A binder for this site on the DUF4325 domain-containing protein from Lachnospiraceae must reconcile two kinds of chemistry. A loop offers valine, isoleucine and proline side chains interspersed with polar backbone groups, while the neighboring helices present both positive and negative charges. The binder is an antibody Fv, with heavy (HC) and light (LC) variable domains.

Target sequence: MVNIEIRIDVPDNVSIVAGPGPGRDAYKRNKHVIDIDCMNIISFPAHVNRIIGSFFTGFFEELRKNMTPGEIKEHFAFEESMQCYESAMQAFNKYIADNE

Starting Fv: VH: EVQLVESGGGLVQPGGSLRLSCAASEFTIDEFYMSWVRQAPGKGLEWVSVISTDGATYYADSVKGRFTISRDNSKNTLYLQMNSLRAEDTGVYYCARDYWNLLDYWGQGTLVTVSS VL: DIQMTQSPSSLSASVGDRVTITCQASQDEDFLVNWYQQKPGKAPKLLIFDFSKLHTGVPSRFSASGSGTDFTFTISSLQPEDIATYYCHQVLDDPKTFGQGTRLEIK

All structures and outcomes here come from a structural model and are plausible predictions that no experiment has checked. Numbering is sequential along each chain. Antibody residues carry HC or LC, and unprefixed residues belong to the target.

Initially, HC W100 lies against V10, P11, V14, V17 and P22. HC N101, LC D50 and LC K53 hydrogen-bond to the loop backbone, while HC D54 and LC D94 form salt bridges with K28 and R24, respectively. Each mutant is made from, and compared with, the best design so far, called the incumbent.

The first mutant combines HC Y99F with LC D93F, and predicted binding is unchanged. The HC ring still rests on P11, suggesting that its hydroxyl is dispensable. LC D93 only grazes P20, and its replacement finds no lasting partner.

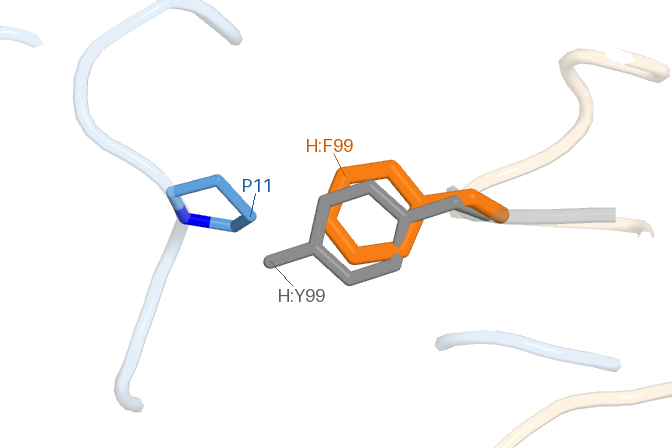
HC Y99F beside P11, with the old side chain in gray, the new one in orange and the target in blue. Throughout, dashed lines are the polar contacts of just the one model drawn; the discussion ignores those that don't recur across predictions.

LC F31Y also leaves predicted binding unchanged. Either ring only brushes I52, so the added hydroxyl appears to have little to engage.

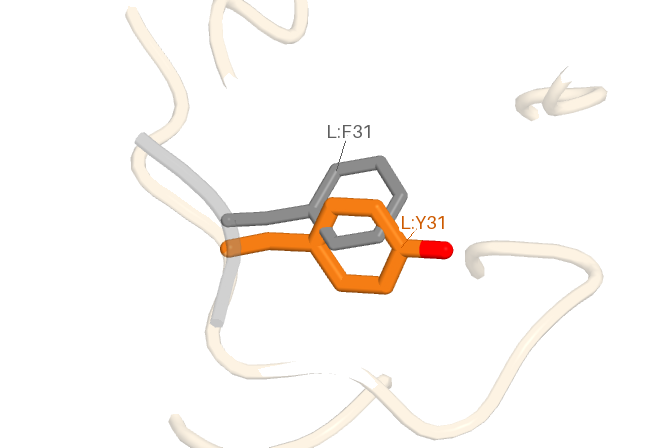
LC F31Y, with no target residue near enough to draw.

Pairing LC K53G with LC L92F makes no appreciable difference to predicted binding. Glycine gives up the hydrogen bond to the N13 backbone, and LC D50 loses its bond to S15. The phenylalanine keeps the packing on S54 and adds a hydrogen bond through its own backbone, so gains may offset losses.

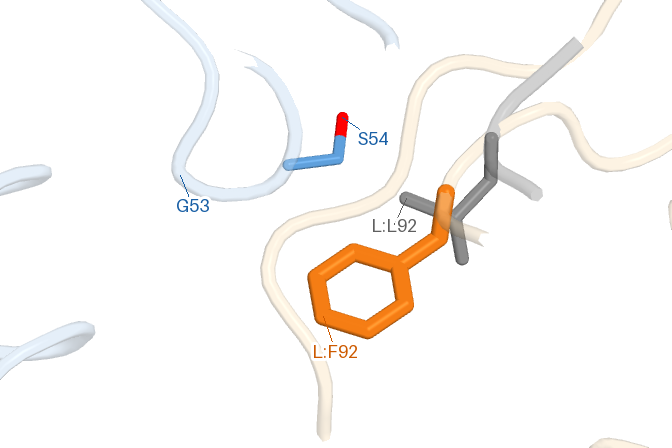
LC L92F beside G53 and S54.

With HC Y58W and LC D50L, predicted binding is reduced. Tryptophan makes fuller contact with R24 than tyrosine does. Leucine still meets I16, but its side chain cannot hydrogen-bond to the S15 backbone, and other LC contacts with N13, A18 and R24 disappear. A poorer fit along the loop is a plausible cause, although neither substitution is tested alone.

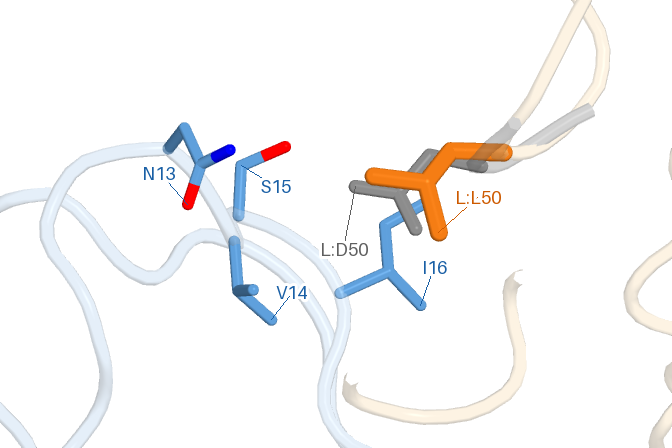
LC D50L alongside N13, V14, S15 and I16.

HC Y33S together with HC D54E leaves predicted binding where it was. Serine no longer reaches G21, and glutamate lies against K28 without the salt bridge. New contacts from HC T53 to D25 and from HC Y58 to R24 may compensate.

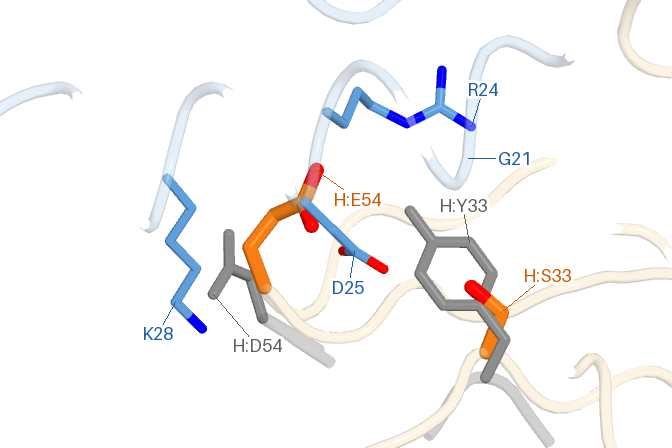
HC D54E and HC Y33S with G21, R24, D25 and K28.

For LC F31I plus LC K53T, predicted binding is again unchanged. A glancing contact with I52 and the bond to the N13 backbone are lost, as is the salt bridge from LC D94 to R24. LC K53 seems dispensable, since both glycine and threonine are tolerated.

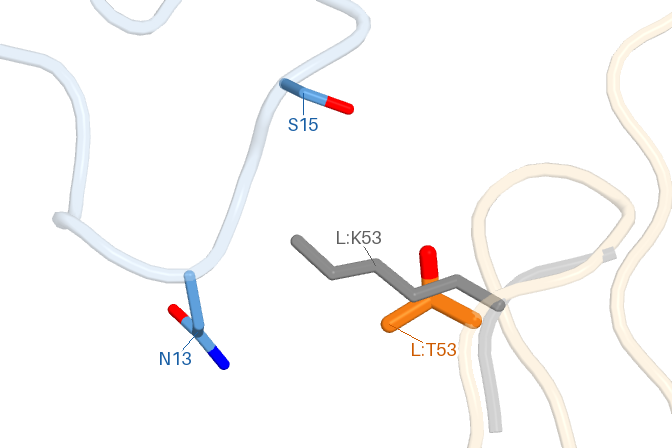
LC K53T near N13 and S15.

Introducing HC W100M and HC N101S reduces predicted binding. Methionine retains P11 and P22 but loses V10, V14 and V17, which the broad indole ring spans. The shorter serine loses the asparagine's hydrogen bond to the A18 backbone. Either the lost nonpolar coverage or the lost bond could be responsible, or both.

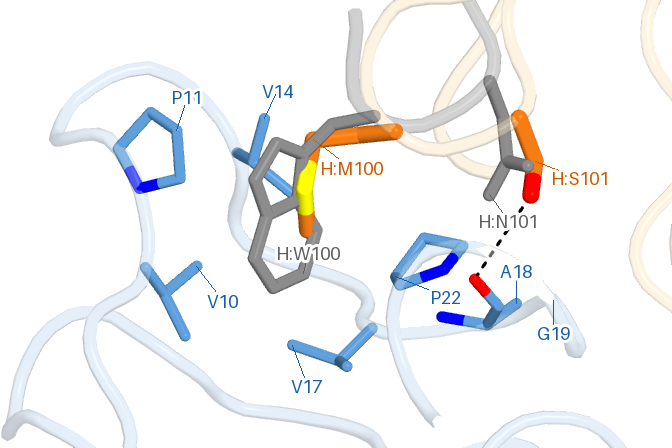
HC W100M and HC N101S among V10, P11, V14, V17, A18 and P22.

When HC W100V accompanies LC D30Y, predicted binding is greatly reduced. The original residues rest on the valine and proline patch and on I52, respectively, but the mutant cannot be placed reliably on the target, so its contacts are unknown. Valine is probably too small to stand in for tryptophan, though the LC tyrosine may share the blame.

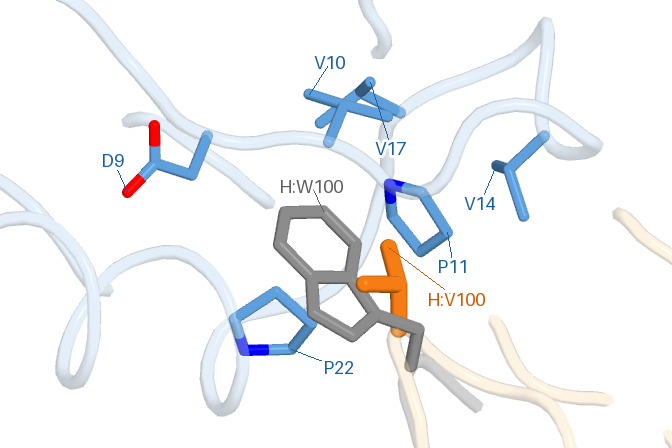
HC W100V with D9, V10, P11, V14, V17 and P22.

The mutant carrying HC F32Y and HC S52A shows unchanged predicted binding. Neither position holds a stable contact with the target before or after, which may be why adding one hydroxyl and removing another matters little.

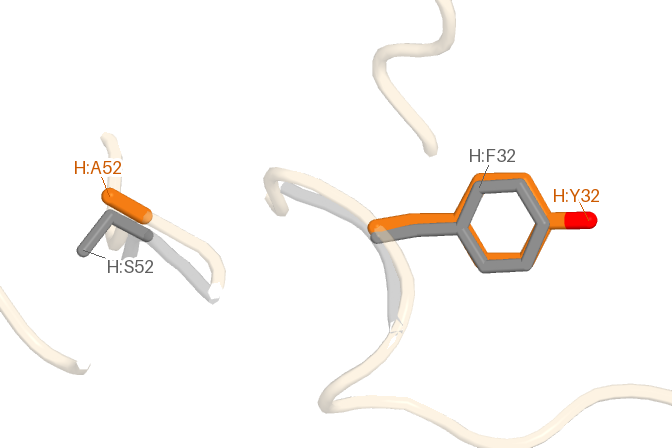
HC S52A and HC F32Y, with no target residue within drawing range.

HC Y33R with LC D94E has no clear effect on predicted binding. Arginine keeps the contact with G21 but brings a positive charge near R24. The longer LC glutamate preserves the salt bridge to R24 and also reaches P20, perhaps balancing any repulsion.

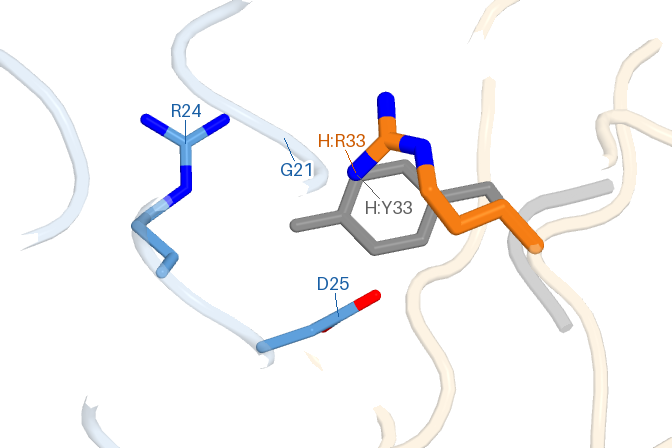
HC Y33R near G21, R24 and D25.

On its own, HC D54W leaves predicted binding unchanged. The salt bridge to K28 gives way to a large ring lying across R24, D25 and K28. Broader packing apparently makes an even trade for the charge pair.

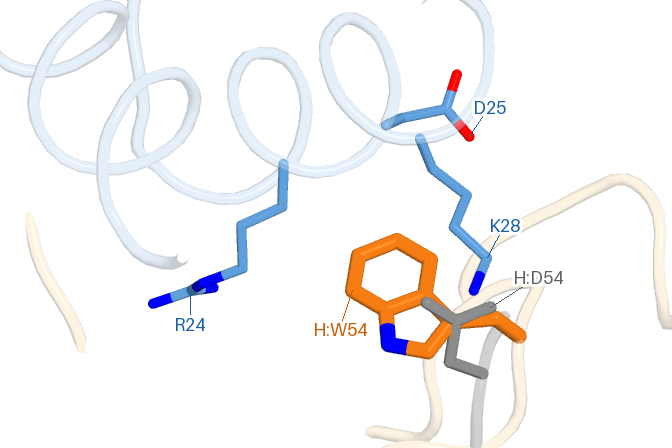
HC D54W with R24, D25 and K28.

After HC Y99E and LC F49Y, predicted binding holds steady. Glutamate meets P11 as tyrosine does, so this contact seems not to require a ring. The new LC tyrosine, a framework residue, settles against N13 and bonds to its backbone, while LC K53 loses its own bond there. The starting Fv remains the incumbent.

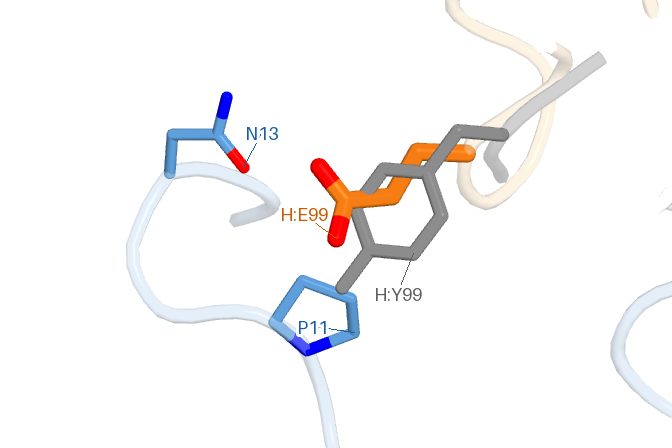
HC Y99E beside P11 and N13.

Combining HC L102M with LC D93S greatly improves predicted binding. The flexible methionine just reaches N13 and V14, whereas leucine has no steady contact. Serine removes a negative charge and a faint contact with P20. HC Y33 gains a hydrogen bond to the G21 backbone, but that bond also appears in mutants with no benefit. The contacts do not explain so large a gain, and neither substitution can be credited alone. Both pass into the new incumbent.

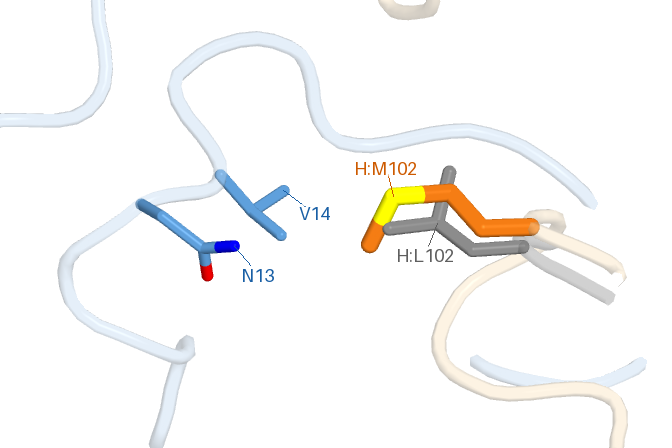
HC L102M near N13 and V14.

Against this incumbent, LC L92W leaves predicted binding unchanged. Leucine here only skims P20 and S54, while tryptophan packs against S54 and bonds to it through its own backbone. The closer contact brings no evident advantage.

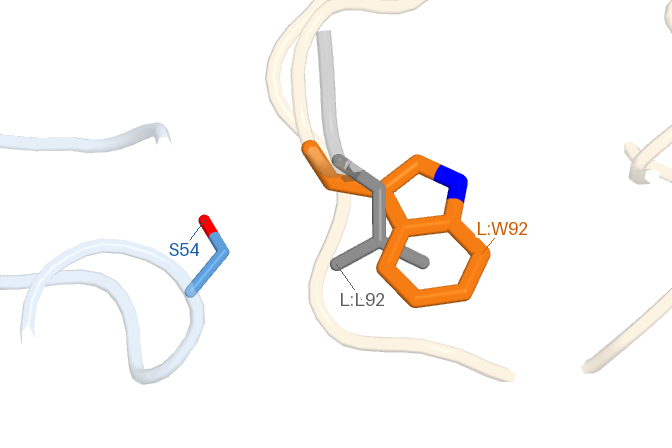
LC L92W beside S54.

LC L32T is likewise neutral for predicted binding. The smaller, more polar threonine exchanges contacts with I16 and A18 for packing on I52. A new salt bridge from LC D30 to R50, and added contacts from LC D50 to V14 and S15, may make up the difference.

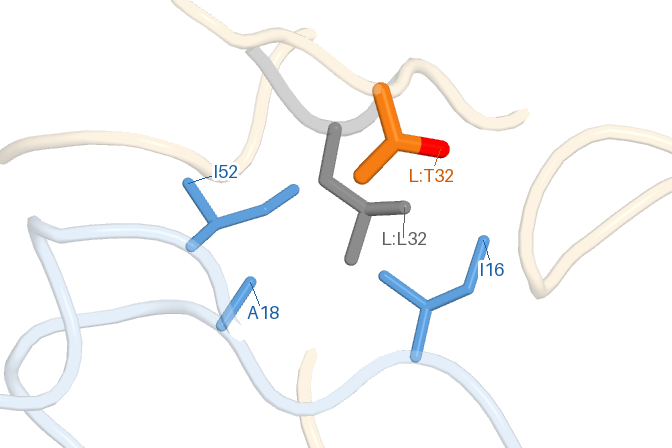
LC L32T with I16, A18 and I52.

With HC Y33F and LC D50I, predicted binding is sharply reduced. Packing survives at both positions, and isoleucine even adds V14, but the hydrogen bonds to the G21 and S15 backbones vanish. Other replacements of HC Y33 are tolerated, whereas both mutants with a hydrocarbon side chain at LC 50 suffer, which casts suspicion on LC D50I. Because the S15 bond lapses harmlessly in some mutants that keep the aspartate, the cost may lie in covering polar backbone with a nonpolar group.

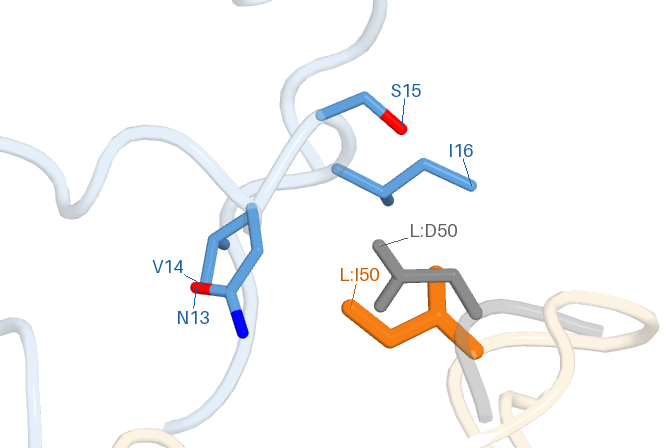
LC D50I alongside N13, V14, S15 and I16.

The single substitution HC Y33E improves predicted binding. Glutamate gives up the tyrosine's bond to the G21 backbone but stays against that residue and forms a salt bridge with R24. Nearby, HC S52 meets R24, the HC T53 backbone bonds to K28, and HC Y58 bonds to E61. Charge complementarity is a likely explanation, since serine, arginine and phenylalanine cannot supply it and none of their mutants shows a gain. This mutant becomes the incumbent.

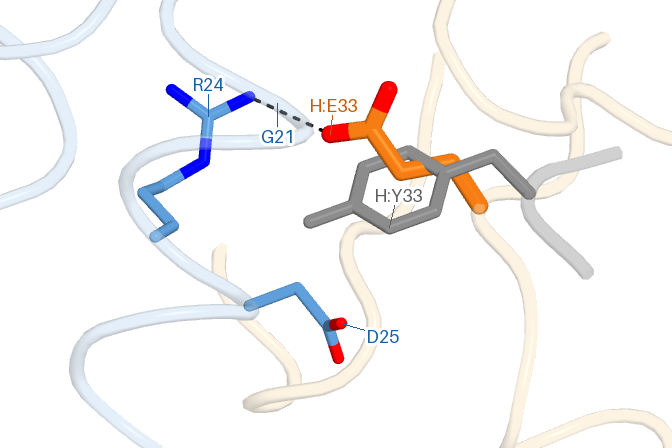
HC Y33E near G21, R24 and D25.

Adding HC A56L and LC L92Y gives improved predicted binding, and both are kept. Leucine brushes R24, where alanine has no stable contact. Tyrosine retains the bond that the LC 92 backbone now makes to S54 and lays its ring against I52 and S54. Elsewhere, HC D54 gains a salt bridge with K31, while HC S52 leaves R24 and HC T53 loses its bond to D25. Reaching I52 may distinguish tyrosine from the phenylalanine and tryptophan tried earlier, but the backgrounds differ and the HC leucine may contribute.

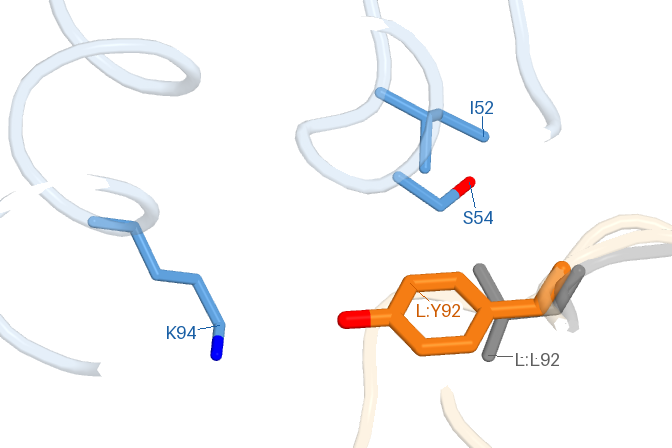
LC L92Y with I52, S54 and K94.

The best design overall therefore carries HC Y33E, HC A56L, HC L102M, LC L92Y and LC D93S. Its predicted binding is greatly improved over the start, and its interface is modelled with confidence.

Final Fv: VH: EVQLVESGGGLVQPGGSLRLSCAASEFTIDEFEMSWVRQAPGKGLEWVSVISTDGLTYYADSVKGRFTISRDNSKNTLYLQMNSLRAEDTGVYYCARDYWNMLDYWGQGTLVTVSS VL: DIQMTQSPSSLSASVGDRVTITCQASQDEDFLVNWYQQKPGKAPKLLIFDFSKLHTGVPSRFSASGSGTDFTFTISSLQPEDIATYYCHQVYSDPKTFGQGTRLEIK

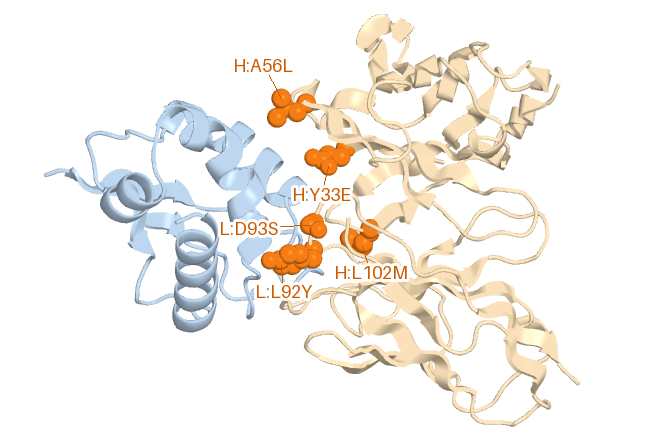
The whole final complex, with the target in pale blue, the Fv in pale orange and side chains that differ from the start as orange spheres.

For this target, the predictions favor a binder that covers the loop's nonpolar side chains while giving its backbone polar partners. That means a broad aromatic at HC 100, where tryptophan spans the valines and prolines, supported by asparagine at HC 101 for A18 and aspartate at LC 50 for S15 and I16. They also favor an acidic residue at HC 33 opposite R24. Tyrosine at LC 92 with leucine at HC 56, and methionine at HC 102 with serine at LC 93, are supported as pairs. HC 54, HC 99, LC 31 and LC 53 appear to accept varied chemistry. The changes to avoid, as inferred from paired substitutions, are shrinking HC W100 and making LC D50 hydrophobic.